Designing a small binder for a bacterial cyclase

How do you hold an oily surface with positive charges around its rim? This site on a bacterial cyclase offers hydrophobic loops and a short helix, bordered by lysine and arginine. A binder has to cover the greasy parts while accommodating those charges and the exposed loop backbone.

The target sequence: MGRGRRQRTVAAIIRAAPKKKWSPPVAGAEQSIYVGVRPETLFSVITDYESYPQFLSDMEDAKVVSRDGSVVEVEFTLNLIKRVRYTLRLTEEAPNKVSWSLVEGMFKRNDGSWRLVEQPDGRTKATYRIELAVGVFLPGAIVHRLVGQTLPATLEAFRDRAEAQAIEKGPGFVDEAGSEDSP

The starting binder, a 63-residue helical miniprotein: DEEDEKIFEKLEKAMKKTLKEAKPEDRPDVIDFFFIIATMLFADNKEARKEYAKRIKKIVKNL

Structure prediction before any mutation:
């Protein structure tokens, strides 16, 4: 007897929800890797922004332009075929999460996060998520190729950096003297 | 390789369409975006990067 009114209200809400609206192309990707360090170690590598040029091959410069507690603004300069500069505002939630949004630069939106979860075997599962709104159309085949080829290499660079630091307590300790874990 | 060429043809078509529809003030940003995408698509192949950079530059000159 009394079901028509509630059903109509739910249908109106569902019908009003935007679900298949054409909008500017948005490229999103999410990928996980396993890193042989604790979350704290990987977090320290991820948040050491000014060291990115040392291990990310296309990164020319990374400069912290402001810091207010756990909120940091970083200006990144990429040296691709052309120099590209953009500024992210990052929120650091040590040791498990870093998230960001675009302050200024080339894209209309650059949102993302790292989530770091300690595994039973002592490794960290690091999940990287990024969403770009670009203001141009990109065919899905191009997006799939970017995800399949570009993102894994970048994540491996972070993994390699973090694992190297954990072994030697920093690059300076990997020299011939780096075998001093004895006493 | 044939997969690389097919991907680049799709990128080239998307670039031409986007530039055609873009406001003149936005064209430099569109061009920069497509250079960045091409570089990322061929990150592991320096010769492919050089080839596609030349093709993008040629497309820009014909606009």
């Amino acid at each position: 007897m009394g079901r028509g009114r509630r059903q109509r209200t739910v249908a109106a809400i569902i019908r009003a929800a935007p679900k298949k609206k054409w909008s500017p192309p948005v490229a999103g990707a999410e990928q996980s890797i396993y890193v042989g360090v604790r979350p704290e170690t990987l977090f320290s590598v991820i948040t050491d922004y000014e060291s990115y040029p040392q291990f990310l091959s296309d990164m020319e410069d990374a400069k912290v332009v402001s810091r207010d507690g756990s909120v940091v603004e970083v200006e990144f300069t990429l040296n691709l075929i052309k120099r590209v500069r953009y500024t992210l505002r990052l929120t650091e939630e040590a040791p498990n999460k870093v998230s960001w949004s675009l302050v200024e630069g080339m894209f209309k939106r650059n949102d993302g996060s790292w989530r770091l979860v300690e595994q039973p075997d002592g490794r960290t599962k690091a999940t990287y998520r990024i969403e770009l709104a670009v203001g141009v159309f990109l065919p899905g085949a191009i997006v799939h190729r970017l995800v399949g080829q570009t993102l894994p290499a970048t994540l491996e660079a972070f993994r390699d950096r973090a694992e190297a630091q954990a072994i030697e307590k920093g690059p300076g300790f990997v020299d011939e003297a780096g075998s001093e874990d004895s006493p | 390789d044939e997969e690389d060429e097919k991907i680049f043809e799709k990128l080239e078509k998307a670039m031409k369409k986007t530039l055609k529809e873009a406001k003149p003030e936005d064209r430099p940003d569109v061009i920069d975006f497509f250079f960045i995408i091409a570089t990322m698509l061929f990150a592991d192949n320096k010769e492919a990067r050089k080839e596609y950079a030349k093709r993008i530059k040629k497309i820009v000159k014909n606009l």

All structures here are modelled, so read every effect on binding as a prediction. Each candidate adds swaps to the running best and is compared with it.

Q: In the binder's second helix, F35 rests on target I81, and T39 on target L80 and I81. What does F35L/T39S do to affinity?

A: It raises predicted affinity, and this candidate becomes the running best. S39 keeps the same partners, while L35 only grazes target I81 and K82. Binder D26 gains a salt bridge to target R15, but the local contacts don't explain the improvement.

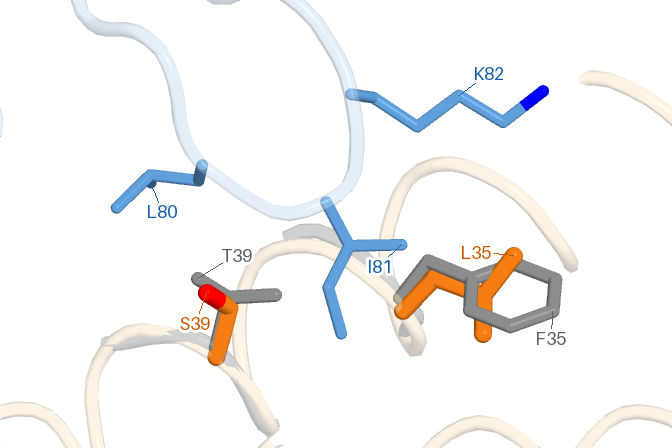
F35L/T39S beside target L80, I81 and K82, with old side chains gray, new ones orange and target residues blue. Throughout, dashed lines are the polar contacts of just the one model drawn; some don't hold up in repeat predictions, and the text doesn't count them.

Q: Binder D32 forms a salt bridge with target K82, and R49, in the third helix, with target D58. Is D32S/R49V predicted to bind more strongly?

A: No, it appears to bind far more weakly, with no reliable bound structure. Removing these charge pairs probably hurts, though their shares can't be separated.

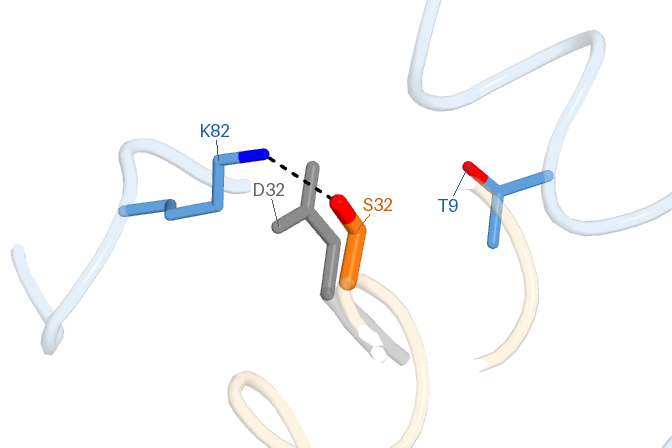
D32S with target T9 and K82.

Q: In the first helix, binder K10 touches target A141 and I142. In the second, F33 lies against a patch including target M106, F107, V134 and V136, and F34 meets target L138. Would you expect K10I/F33K/F34Y to destabilise the complex?

A: No, the modelled complex is greatly stabilised, giving a new running best. The binder shifts: I10 adds target P139, K33 lies along target V134, G135 and V136, and Y34 hydrogen-bonds to the backbone of target F137. Added hydrophobic cover and that bond may outweigh placing K33 near the like-charged target K108, but no swap earns the credit alone.

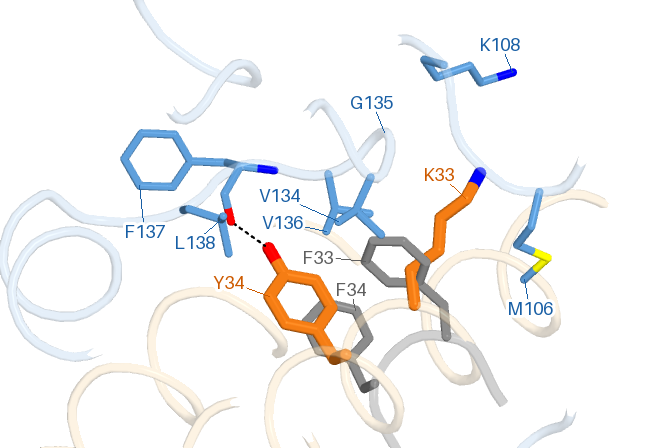
F33K/F34Y with target M106, K108 and V134 through L138.

Q: Binder K6 has no lasting target contact, while D32 pairs with target K82. How does K6R/D32E look for binding?

A: Unremarkable, with predicted binding about unchanged, so neither swap is kept. R6 stays uninvolved and E32 preserves the salt bridge, suggesting either acid serves.

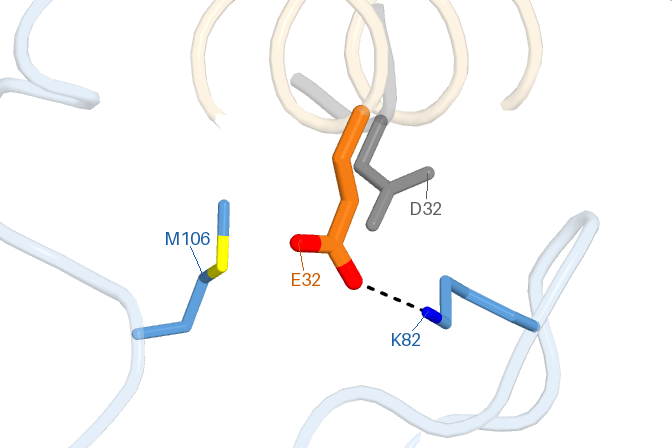
D32E with target K82 and M106.

Q: Binder L11 touches target I142, D32 pairs with target K82, and I36 sits against target V84 and M106. Would L11V/D32E/I36L count as affinity-maturing?

A: No, it sharply erodes predicted affinity. V11 hardly reaches target I142, L36 spreads to target F107 and V134, and binder M40 loses its backbone hydrogen bond with target T150. Since D32E was just tolerated, the reshaped hydrophobic side chains are the likelier culprits.

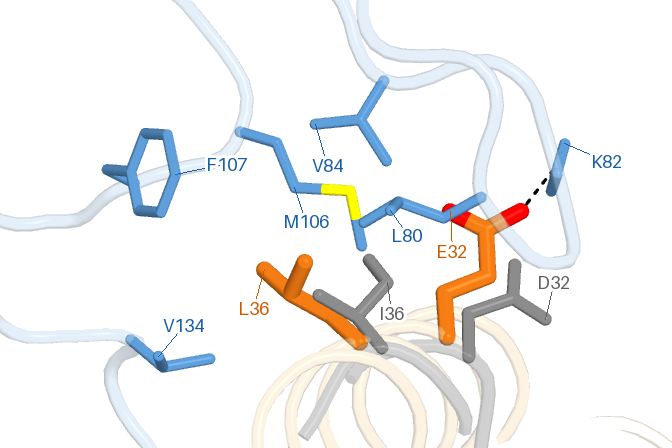
I36L/D32E with target L80, K82, V84, M106, F107 and V134.

Q: Binder I37 contacts target V134 and L138, and D32 contacts target K82. Could D32E/I37V cost the binder some grip?

A: No, the computed grip stays about as before, and the running best stands. V37 reaches the same partners and the salt bridge survives, so this small trim seems tolerable.

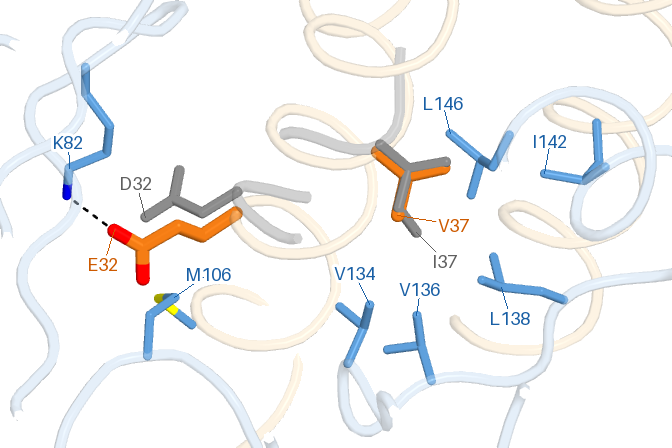
I37V/D32E with target residues including K82, V134 and L138.

Q: Besides the binder's D32 salt bridge to target K82, S39 hydrogen-bonds to the target L80 backbone, and L41 nestles against target I142, R145 and L146. What does D32M/S39W/L41W do to affinity?

A: It lowers predicted affinity drastically, leaving no trustworthy docking. The acid and hydroxyl are gone, and the tryptophans may be too bulky to fit.

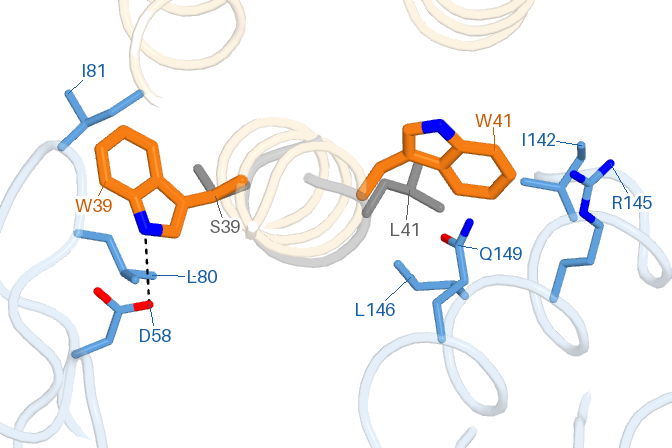
L41W/S39W with target residues including L80, I142, R145 and L146.

Q: Binder I7 leans on target R145, and L11 on target I142. Is I7K/L11M predicted to bind more strongly?

A: No, it appears to bind much more weakly. M11 still touches target I142, but K7 puts a positive charge beside target R145, so repulsion is a plausible cause.

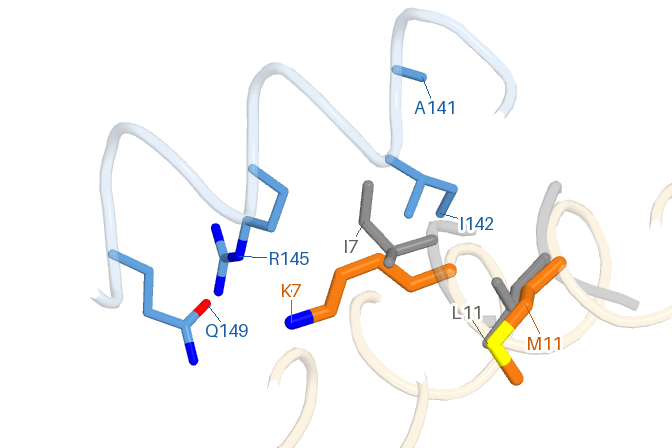
I7K/L11M with target A141, I142, R145 and Q149.

Q: Binder E3 brushes target R145, I10 covers target P139, A141 and I142, and L41 meets target I142, R145 and L146. Would you expect E3D/I10Q/L41A to destabilise the complex?

A: Yes, the modelled complex is destabilised. D3 remains peripheral, Q10 keeps only target A141, and A41 retains just a backbone hydrogen bond with target R145. Lost hydrophobic cover probably explains the decline.

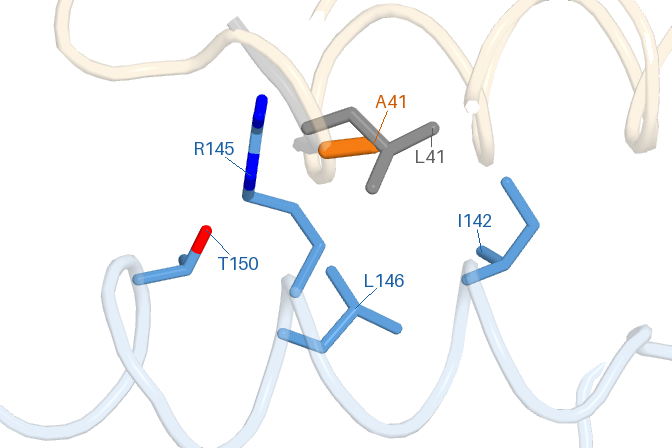
L41A with target I142, R145, L146 and T150.

Q: With binder E3 grazing target R145, I10 on target P139, A141 and I142, and I37 on target V134 and L138, how does E3Q/I10V/I37M look?

A: Poor; predicted binding deteriorates. V10 loses target A141, while Q3 and M37 keep their predecessors' partners. A shorter reach at position 10 may matter, but the contacts don't settle it.

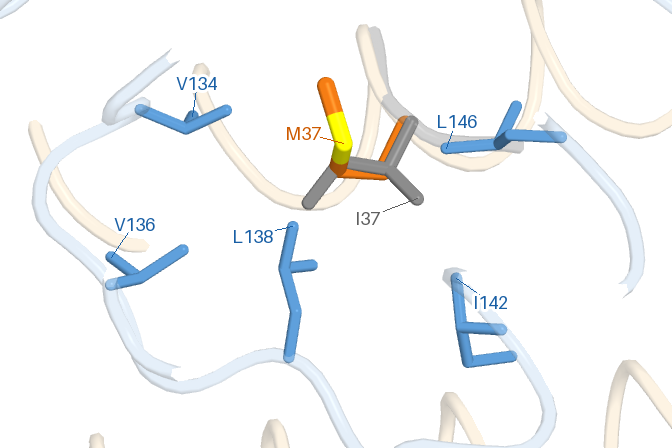
I37M with target V134, V136, L138, I142 and L146.

Q: Binder K33 follows target V134 through V136, L35 touches target K82, and S39 bonds to the target L80 backbone. Would K33A/L35E/S39M be affinity-maturing?

A: No, predicted affinity falls steeply, and no convincing complex emerges. Losing the lysine's long chain and the serine's hydroxyl could outweigh any attraction between E35 and target K82.

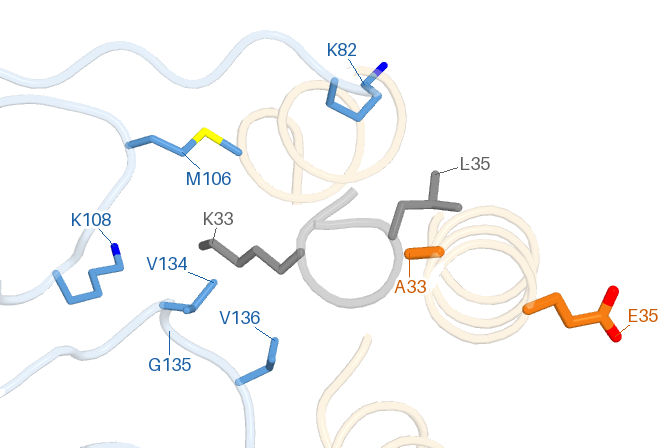
L35E/K33A laid onto the earlier pose, with target K82, M106, K108 and V134 through V136.

Q: Binder K33 sits near target K108, while Y34 and S39 bond to the backbones of target F137 and L80. Could K33M/Y34F/S39T cost some grip?

A: Yes, the computed grip loosens. M33 removes the like-charge pairing, but F34 and T39 make neither backbone bond, and binder M40 loses its bond with target T150. Those polar links may be worth more than the charge relief.

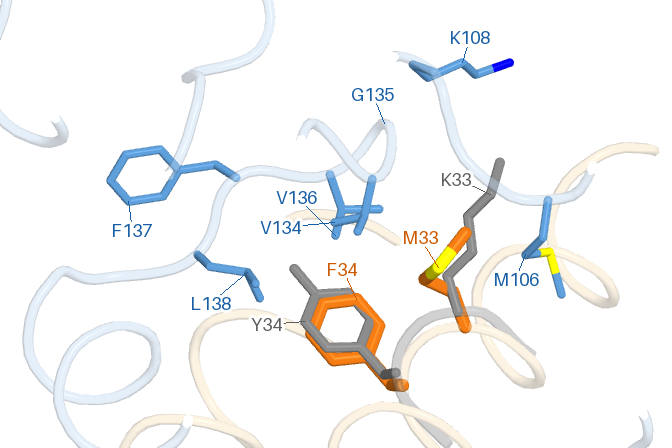
K33M/Y34F with target M106, K108 and V134 through L138.

Q: Binder D29 skims target M106, and Y34 rests on target V136 while bonding to the F137 backbone. What does D29L/Y34K do to affinity?

A: It lowers predicted affinity severely, with no dependable bound arrangement. Lysine may be a poor substitute for a ring against this oily loop, though D29L could contribute.

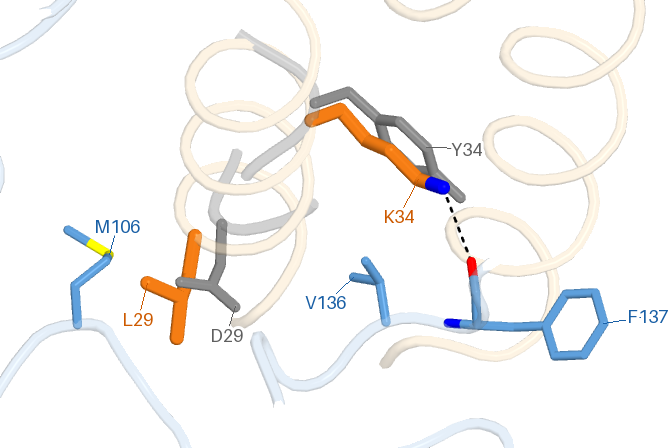
Y34K/D29L with target M106, V136 and F137.

Q: Binder L11 touches target I142, and R49 touches target I81 while pairing with target D58. Is L11W/R49H predicted to bind more strongly?

A: No, it appears comparable and isn't kept. W11 holds onto target I142, and binder I7 gains target A141 and I142, while H49 disengages. Either the D58 salt bridge is dispensable or the new packing offsets its loss.

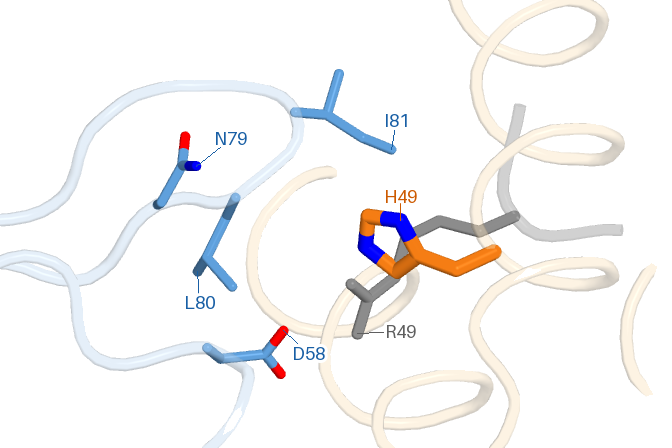
R49H with target D58, N79, L80 and I81.

Q: Binder I7 leans on target R145, T18 grazes target V136 and F137, and I36 contacts target V84 and M106. Would you expect I7Y/T18V/I36E to destabilise the complex?

A: Yes, the modelled complex is badly destabilised. Y7 adds target A141 and I142, and V18 stays marginal. E36 gains a salt bridge to target K82, but pressing a carboxylate against V84 and M106 probably costs more than that repays.

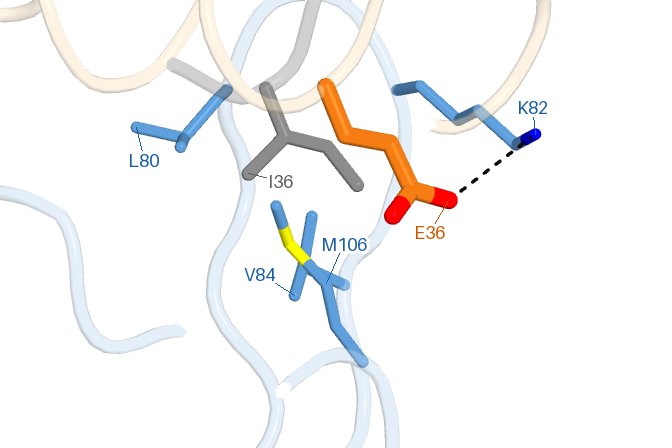
I36E with target L80, K82, V84 and M106.

Q: Binder L11 meets target I142, and D29 skims target M106. How does L11P/D29G look for binding?

A: Very poor; predicted binding deteriorates sharply. P11 still touches target I142 and G29 has no stable partner. Proline and glycine both disfavor helices, so a distorted scaffold could explain why binder V30 loses target V136 and M40 loses its bond with target T150.

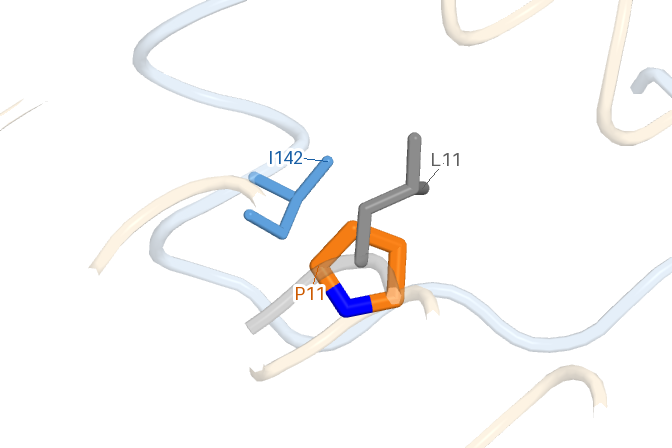
L11P with target I142.

Q: Binder D29 and F42 only brush target M106 and R145, respectively. Would D29M/F42E be affinity-maturing?

A: No, it erodes predicted affinity. M29 makes no lasting contact, and E42 forms no salt bridge with target R145. These contacts leave the decline unexplained.

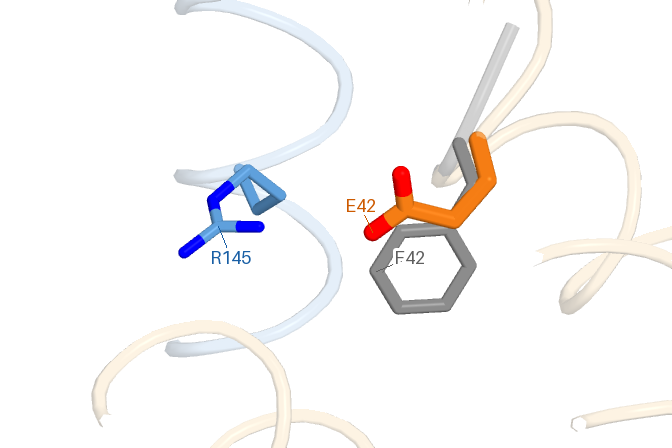
F42E with target R145.

The overall best is the third candidate, which carries K10I/F33K/F34Y/F35L/T39S and is predicted to bind far better than the start, with a confidently modelled interface.

Its sequence: DEEDEKIFEILEKAMKKTLKEAKPEDRPDVIDKYLIIASMLFADNKEARKEYAKRIKKIVKNL

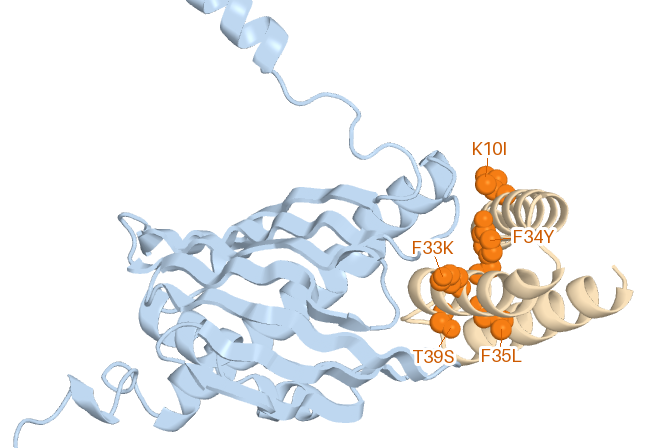
The final complex, with the target pale blue, the binder pale orange and the swapped side chains as orange spheres.

So what does this target want? Because the swaps came in groups, each preference is an inference. The predictions favor hydrophobic cover: binder I10, L11 and L41 around target I142, I36 against target V84 and M106, and isoleucine or valine at binder 37 against target V134 and L138.

They also favor well-placed polar groups: either acid at binder 32 for target K82, Y34 for the target F137 backbone, and a small S39 for the target L80 backbone. Binder D4 and M40 add links to target R145 and T150, though neither position was varied. Binder K33 is worth keeping despite nearby target K108, while R49 may be negotiable.

The predictions argue against a positive charge at binder 7, an acid at 36, bulk at 39, shortened side chains at 10, 11 or 41, and helix breakers along the binding face.